# A nanobody against a Pseudomonas phage protein

A phenylalanine projects from a helix of the target, a phage protein from Pseudomonas, into the largely helical site covered by this nanobody. All structures and effects described here are computed, not measured in experiments.

Target sequence: MSEVNRDITLEFADLEFTFHLTPQDVTKYFNSTTNNNKVAPANNLLMTTVKQEEKASLKPFLANPVTVMELVGALLEEYSPDIDVIVKKPSTTLSA

Starting binder, numbered sequentially along its chain: DVQLVESGGGLVQPGGSLRLSCAASGRLSSRAIMGWFRQAPGKEREFIGAIFWRGGGVYYALSEYGRFTISRDNSKNTLYLQMNSLRPEDTAVYYCAAMDFEPNSNGEMHLYWGQGTLVTVSS

Predicted complex (target, then binder):
């Protein structure tokens, strides 16, 4: 199955961090998040998708839950395509 | 607080269509995401897709993406899931969720769930 995999680079604190997101990563994040467990799934998304060599540099920032949630919000905003536009190669939408 | 109320579930024959609605009461910020999940008996909850509240961007998990369409009506604060060509394996409780990334004083997002609506696809 072909899936939308994306490399997303976020820049903050004069550093760059690159995350490799797959639909499975995003789905796991949404499935793991509950009213009583919000920050840990976000932390896990960041730590499992960031480039291996950047994990040590990222980890200290994740002690602050505001930072964790801001980074996840930014990742999801960048990851999300506008699916309504995908409808259109007009010749391909004529199928039944 | 935000309340989510799903409706539109029920019994439908294979090959049929069904539209679920999720009405949101209360206020979601511009950083909110609303989405649909489902859980079949004995299985893990499965993410279907989500829509960004302000930007309107829609994301689908890869399963069955061609048969399901997520949309919203800004004027009614309502999220929809249109399901076509339904199959028995689509039988599940369908949940609406809203994740508001505007942080509270503790840096946490607000997460809201509906109670779910049952969809049964049976021949």
């Amino acid at each position: 199955m072909s899936e939308v995999n994306r490399d997303i680079t976020l820049e903050f604190a004069d550093l760059e961090f690159t995350f490799h997101l797959t639909p499975q990563d995003v789905t796991k994040y949404f499935n793991s998040t509950t009213n009583n467990n919000k920050v840990a799934p976000a932390n896990n998304l960041l730590m499992t998708t960031v480039k291996q060599e950047e994990k040590a540099s990222l980890k200290p920032f994740l002690a602050n839950p505001v930072t964790v949630m801001e980074l996840v919000g930014a990742l999801l905003e960048e990851y999300s395509p506008d699916i309504d536009v995908i409808v259109k190669k007009p010749s391909t939408t004529l199928s039944a | 607080d935000v309340q989510l109320v799903e409706s539109g579930g029920g019994l439908v024959q294979p090959g049929g269509s069904l539209r679920l609605s999720c009405a949101a009461s209360g206020r979601l910020s511009s950083r909110a995401i609303m989405g649909w999940f489902r859980q079949a008996p004995g299985k893990e909850r499965e993410f279907i897709g989500a829509i960004f509240w302000r930007g309107g961007g829609v994301y689908y998990a890869l399963s069955e993406y061609g048969r399901f369409t997520i949309s919203r009506d800004n004027s009614k604060n309502t999220l929809y899931l249109q399901m076509n060509s339904l199959r028995p394996e689509d039988t599940a409780v369908y949940y609406c969720a809203a994740m508001d990334f505007e942080p509270n004083s503790n840096g946490e997002m607000h997460l809201y769930w509906g109670q779910g609506t049952l969809v049964t696809v049976s021949s």

Initially, the binder's framework Phe47 and CDR3 Met99 meet that phenylalanine, Phe30. Binder Ile33, Phe52 and Phe101 gather around target Leu76, while binder Arg31 pairs with target Glu70 and Glu77. Each variant makes one substitution in the best design so far and is compared with it.

## The edges of the site

Is binding increased, decreased or unchanged by glycine 55 to serine?

Prediction: Increased. This CDR2 glycine has no steady contact, whereas serine grazes target Ser80. That light touch, or a less flexible loop, may account for the gain. Ser55 is carried forward.

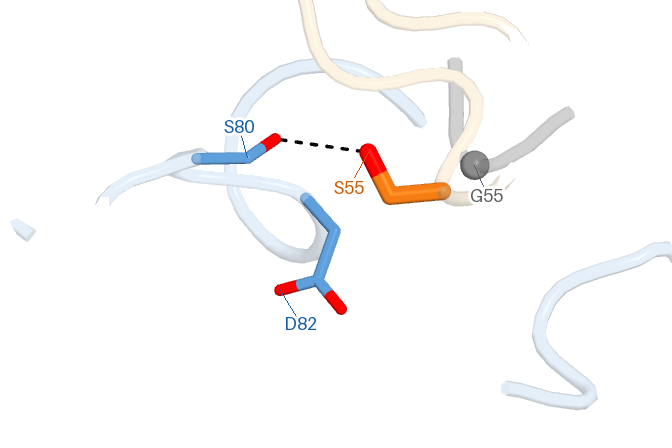
Glycine 55 (gray) to serine (orange), with target Ser80 and Asp82 (blue) and the old binder overlaid on the new pose. These views use one predicted model apiece and draw its polar contacts as dashes; the text counts only contacts that most of the models share.

How does valine 58 to threonine alter the interaction?

Prediction: It is essentially unaltered. The CDR2 valine brushes target Pro81, while threonine makes a backbone hydrogen bond to target Asp82. CDR3 also gains contacts with target Val66 and Glu70, yet no advantage follows. Val58 stays.

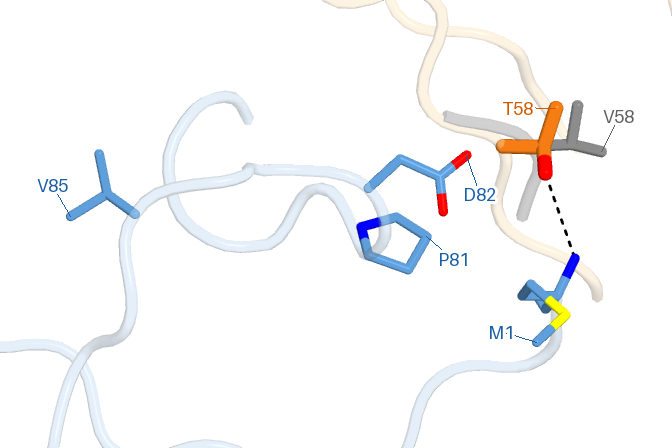
Valine 58 to threonine, with target Pro81, Asp82 and Val85.

Is arginine 54 to lysine harmful or helpful to the complex?

Prediction: Helpful. The CDR2 arginine forms a salt bridge with target Glu77, whereas lysine has no steady partner. Binder Arg45 and Met109 lose contacts too, so the contacts do not explain the gain. Lys54 is kept.

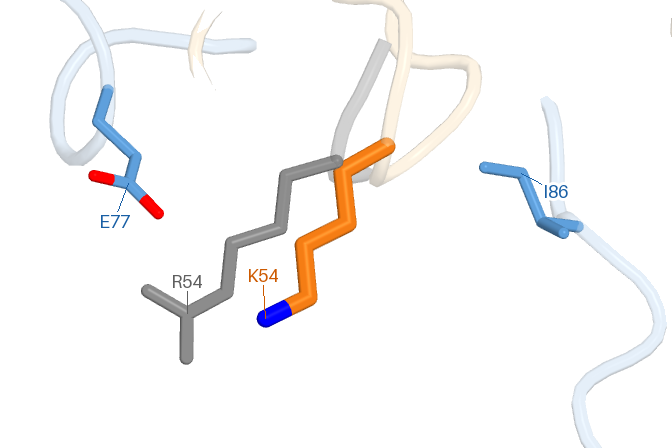
Arginine 54 to lysine, with target Glu77 and Ile86.

If we change asparagine 106 to aspartate, should the binder improve?

Prediction: No, expect a decline. This CDR3 position loses a faint contact with target Val66, although binder Arg45 gains hydrogen bonds to the target backbone. The cause is unclear from the contacts, and Asn106 stays.

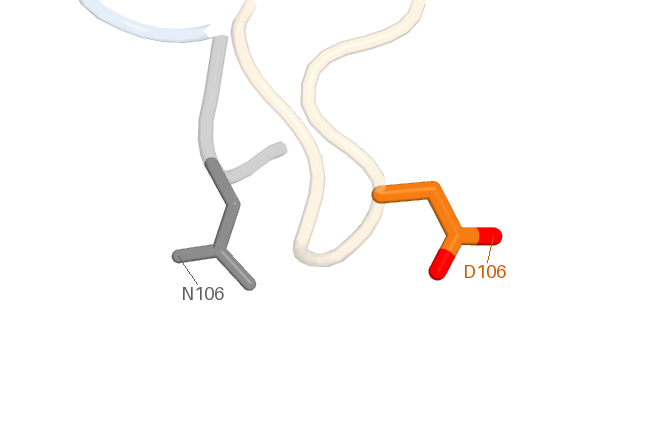
Asparagine 106 to aspartate, overlaid on the new pose, with no target residue near enough to draw.

## The loops over the helical face

Would isoleucine 33 to leucine keep, gain or lose binding?

Prediction: Likely to lose a great deal. The CDR1 isoleucine spans target Phe30 and Leu76. Leucine reaches only Phe30 and the binder shifts, with its Phe101 and Met109 now meeting target Met69. The side chains are equal in size, so branching probably matters. Ile33 stays.

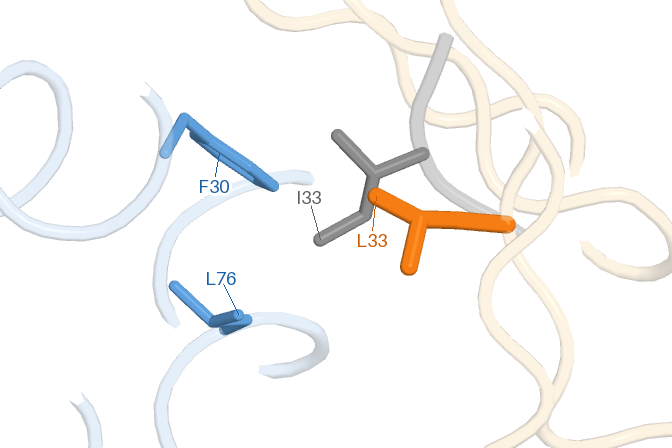
Isoleucine 33 to leucine, with target Phe30 and Leu76.

Does serine 55 to tryptophan leave binding increased, decreased or unchanged?

Prediction: Decreased. Serine lightly touches target Ser80 and Asp84. Tryptophan instead lies against target Glu77, and binder Leu62 parts from target Gln24. A bulky ring may suit this polar edge poorly. Ser55 stays.

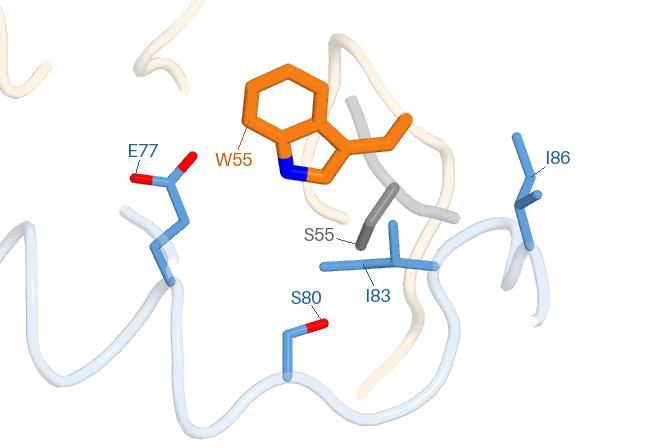
Serine 55 to tryptophan, with target Glu77, Ser80, Ile83 and Ile86.

What does proline 103 to leucine do to the interaction?

Prediction: The interaction is enhanced. The CDR3 proline has no lasting contact, but leucine rests on target Met69 and Glu70. Binder Phe101 and Met109 also close on Met69, and binder Phe52 reaches target Pro81. Leucine plausibly completes a hydrophobic cluster around the methionine, and it is carried forward.

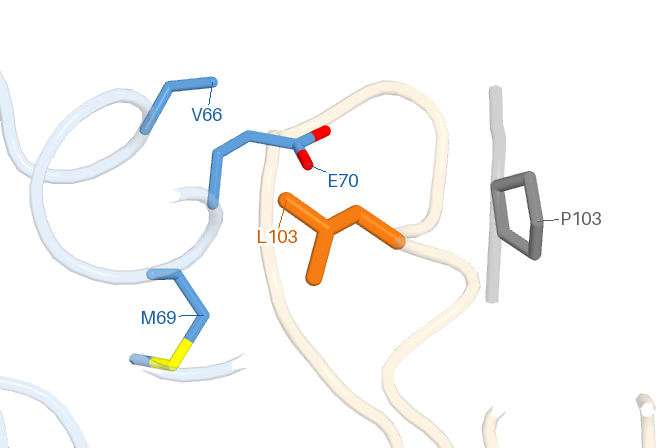
Proline 103 to leucine, overlaid on the new pose, with target Val66, Met69 and Glu70.

Does lysine 54 to arginine help or harm the complex?

Prediction: Neither; roughly neutral. Unlike lysine, arginine leans on target Glu77 and forms a salt bridge with it. Lysine's earlier advantage does not reappear in this setting, but Lys54 stays.

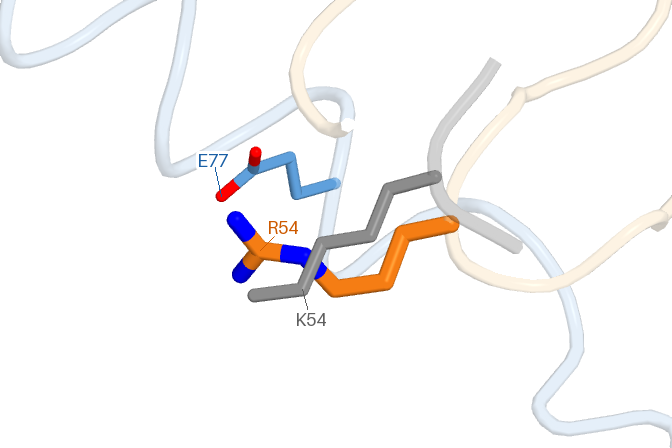
Lysine 54 to arginine, with target Glu77.

Should we expect tyrosine 59 to tryptophan to improve the binder?

Prediction: No, expect a decline. The CDR2 tyrosine hydrogen-bonds to the target's Thr27 and Pro23 backbone while lying against its Pro23, Val26, Tyr79 and Pro81. Tryptophan touches target Val26, Phe30 and Tyr79 without those bonds, and binder Ser55 and Leu62 also lose contacts. The hydroxyl seems more useful than a larger ring. Tyr59 stays.

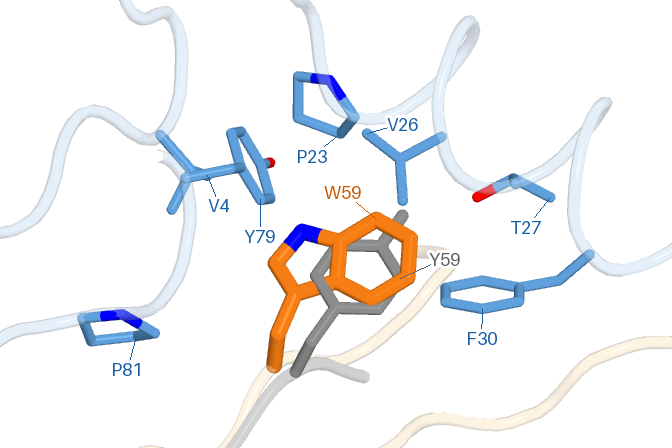
Tyrosine 59 to tryptophan, with target Pro23, Val26, Thr27, Phe30 and Tyr79.

Is the phenylalanine 101 to asparagine variant expected to keep, gain or lose binding?

Prediction: Likely to lose heavily. The CDR3 ring nestles among target Tyr29, Met69, Val72, Gly73 and Leu76. Small, polar asparagine retains only Gly73, probably leaving this hydrophobic pocket underfilled. Phe101 stays.

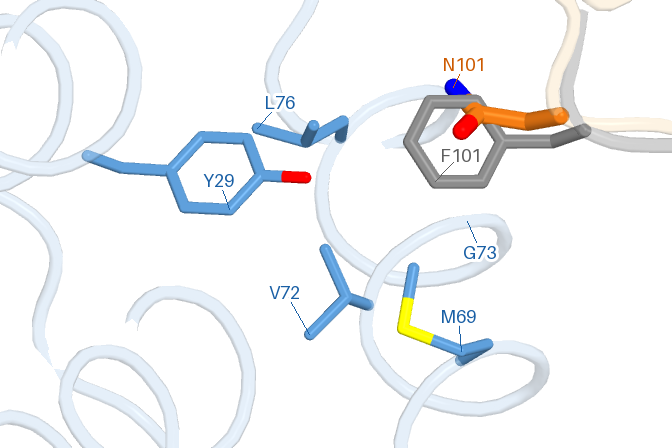
Phenylalanine 101 to asparagine, with target Tyr29, Met69, Val72, Gly73 and Leu76.

Is binding increased, decreased or unchanged by phenylalanine 52 to tryptophan?

Prediction: Essentially unchanged. Either ring at this CDR2 position covers target Leu76, Ser80 and Pro81. Tryptophan adds target Phe30 and a hydrogen bond to the Leu76 backbone, so the extra bulk apparently fits without paying off. Phe52 stays.

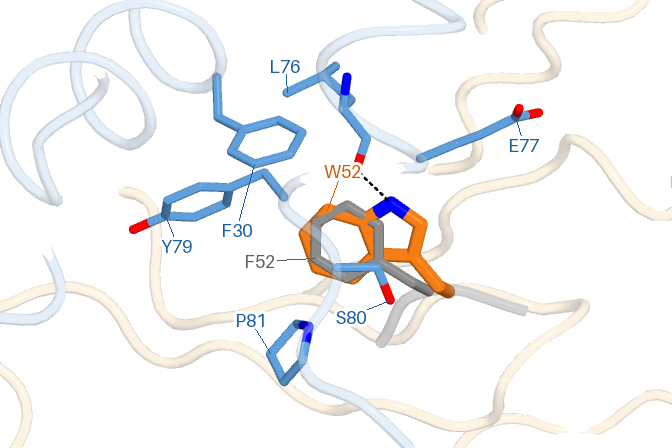
Phenylalanine 52 to tryptophan, with target Phe30, Leu76, Ser80 and Pro81.

How does isoleucine 33 to valine alter the interaction?

Prediction: The interaction is diminished. Valine keeps target Phe30 but loses Leu76, and binder Phe52 leaves target Pro81. Valine branches like isoleucine but has one carbon fewer, suggesting that reach matters alongside shape. Ile33 stays.

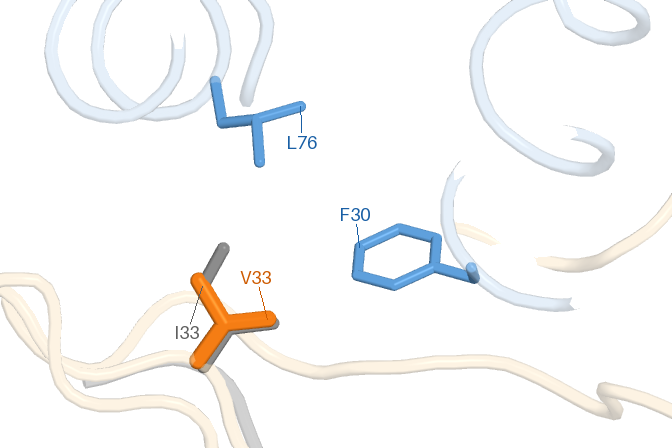
Isoleucine 33 to valine, with target Phe30 and Leu76.

Is methionine 99 to phenylalanine harmful or helpful?

Prediction: Helpful. This CDR3 position keeps target Phe30 and Thr33 and adds Tyr29. A ring among aromatic neighbours seems to outweigh the loss of binder Phe52's contact with target Pro81 and binder Ser55's hydrogen bond to target Ser80. Phe99 is carried forward.

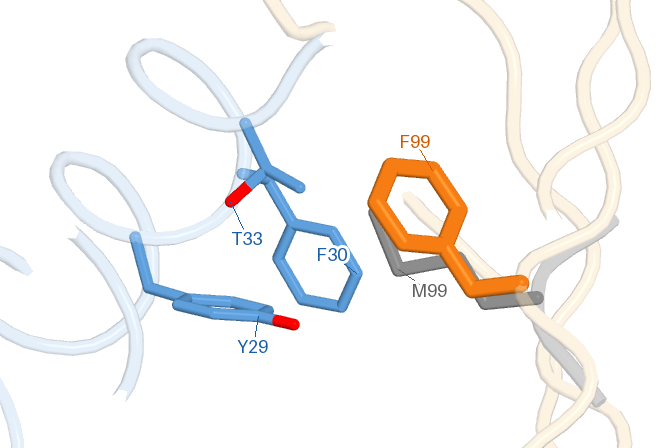
Methionine 99 to phenylalanine, with target Tyr29, Phe30 and Thr33.

## The acidic rim and nearby loops

If we now change lysine 54 to arginine, should the binder improve?

Prediction: No, expect no meaningful change. Arginine again supplies the salt bridge to target Glu77 that lysine lacks. The cost of shedding water may offset the attraction. Lys54 stays.

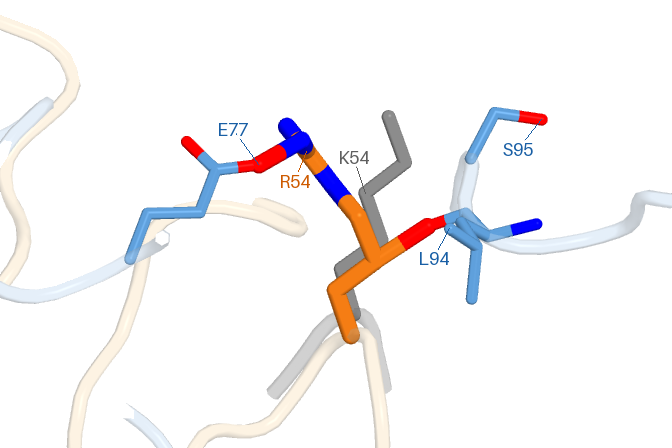
Lysine 54 to arginine, with target Glu77, Leu94 and Ser95.

Would arginine 31 to tyrosine keep, gain or lose binding?

Prediction: Likely to lose binding. The CDR1 arginine forms salt bridges with target Glu70 and Glu77, whereas neutral tyrosine finds no steady partner. Binder Phe99 also slips from target Tyr29. Positive charge appears useful here, and Arg31 stays.

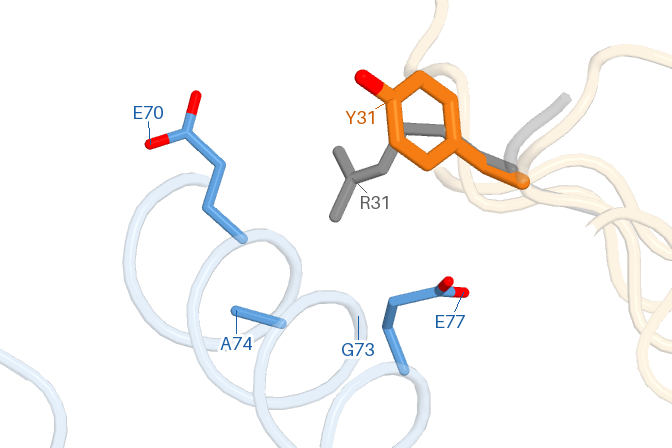
Arginine 31 to tyrosine, with target Glu70, Gly73, Ala74 and Glu77.

Does glycine 57 to arginine leave binding increased, decreased or unchanged?

Prediction: Decreased. The CDR2 glycine skims target Pro81, while arginine presses on target Ser80. The loop may need glycine's small size or flexibility, though the contacts do not settle this. Gly57 stays.

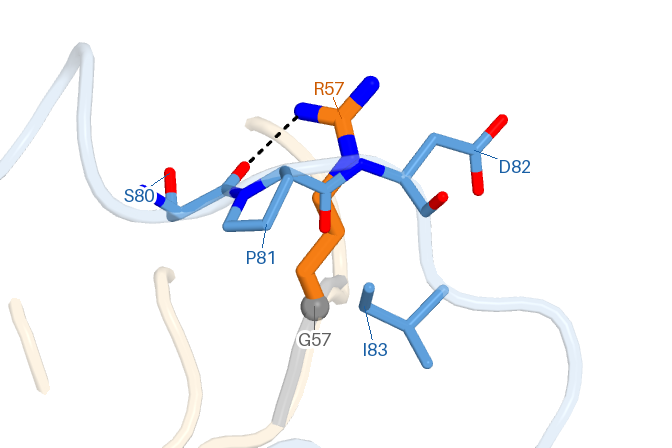
Glycine 57 to arginine, overlaid on the new pose, with target Ser80, Pro81, Asp82 and Ile83.

How does asparagine 106 to aspartate alter the interaction in the best design so far?

Prediction: It is about the same. The faint contact with target Val66 disappears again, this time without a penalty, so the earlier decline may depend on the surrounding sequence. Asn106 stays.

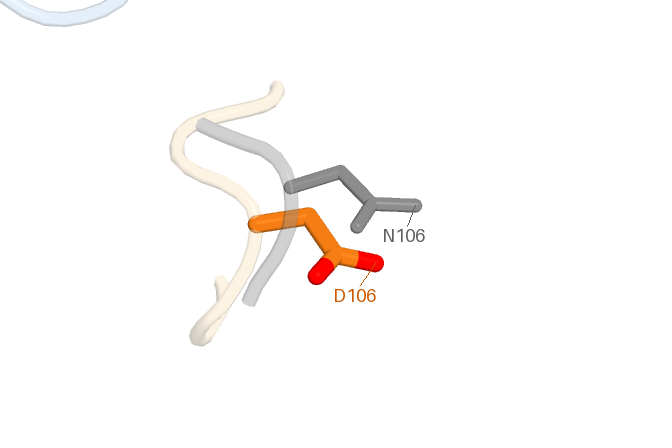
Asparagine 106 to aspartate, with no target residue near enough to draw.

## CDR3 beside target Tyr29

Does phenylalanine 101 to valine help or harm the complex?

Prediction: It is very harmful. Of the ring's partners on the target, valine keeps only Gly73, and binder Phe99 loses target Tyr29. Since both valine and asparagine fare badly, the pocket probably needs bulk, and hydrophobicity alone is insufficient. Phe101 stays.

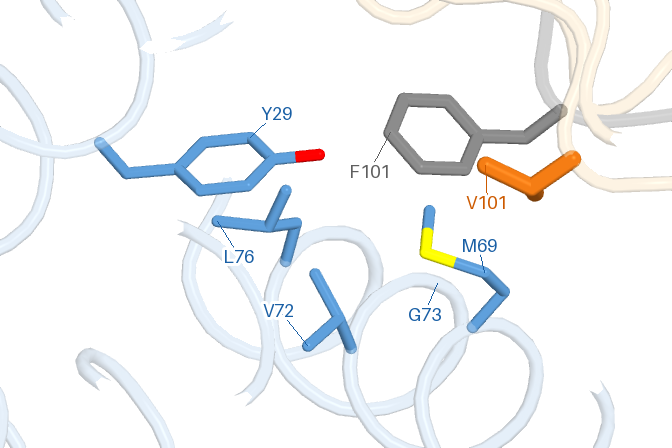
Phenylalanine 101 to valine, with target Tyr29, Met69, Val72, Gly73 and Leu76.

Is the phenylalanine 99 to arginine variant expected to keep, gain or lose binding?

Prediction: Likely to lose a great deal. Phenylalanine sits against target Tyr29, Phe30 and Thr33. With arginine, the binder cannot be placed reliably, so its contacts are unknown. Burying a charge in this aromatic patch is plausibly costly. Phe99 stays.

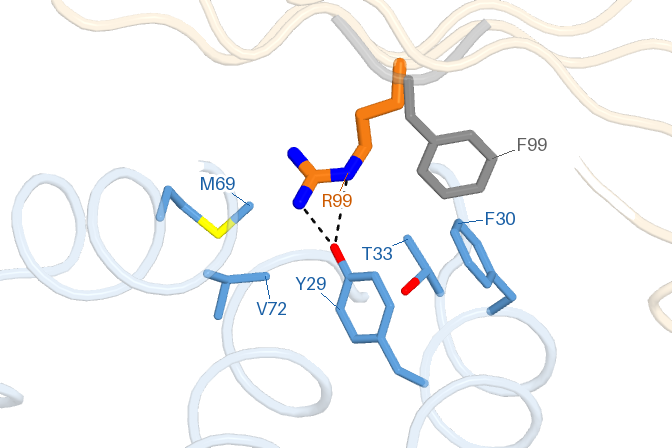
Phenylalanine 99 to arginine, with target Tyr29, Phe30, Thr33, Met69 and Val72.

## The whole interface

The best design overall combines glycine 55 to serine, arginine 54 to lysine, proline 103 to leucine and methionine 99 to phenylalanine. It is predicted to be far better than the start, with a confidently modelled interface.

Final binder: DVQLVESGGGLVQPGGSLRLSCAASGRLSSRAIMGWFRQAPGKEREFIGAIFWKSGGVYYALSEYGRFTISRDNSKNTLYLQMNSLRPEDTAVYYCAAFDFELNSNGEMHLYWGQGTLVTVSS

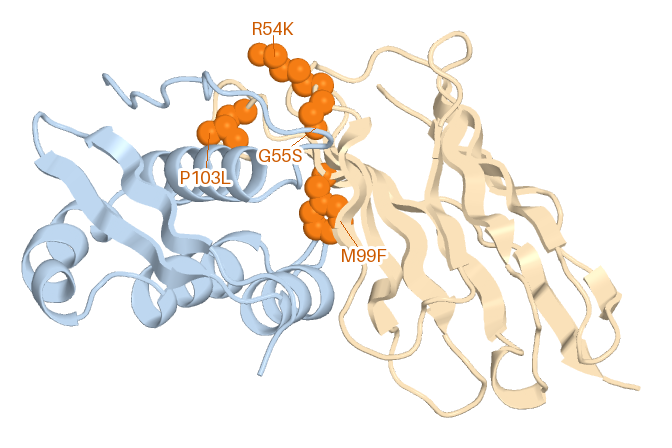
The final complex, with the target pale blue, the binder pale orange and side chains that differ from the start as orange spheres.

The predictions favor a closely fitted hydrophobic core. In CDR3, that means phenylalanine at 99 against target Tyr29 and Phe30, phenylalanine at 101 in the pocket between target Tyr29, Met69 and Leu76, and leucine at 103 over Met69. In CDR1, isoleucine at 33 spans target Phe30 and Leu76, and in CDR2 either phenylalanine or tryptophan serves at 52.

Around that core, they favor binder Arg31 facing target Glu70 and Glu77, binder Tyr59 with its hydrogen bonds, and the small binder residues Ser55 and Gly57. Binder position 54 accepts lysine or arginine in the later designs, with no evident benefit from a salt bridge.

In the binder, the predictions argue against shrinking 101, placing arginine at 99, reshaping 33, removing the charge at 31, or putting bulkier side chains at 55, 57 and 59. Aspartate at 106 is neutral at best. On this target, extra contacts alone are a poor guide, and fit within the hydrophobic patch appears to matter most.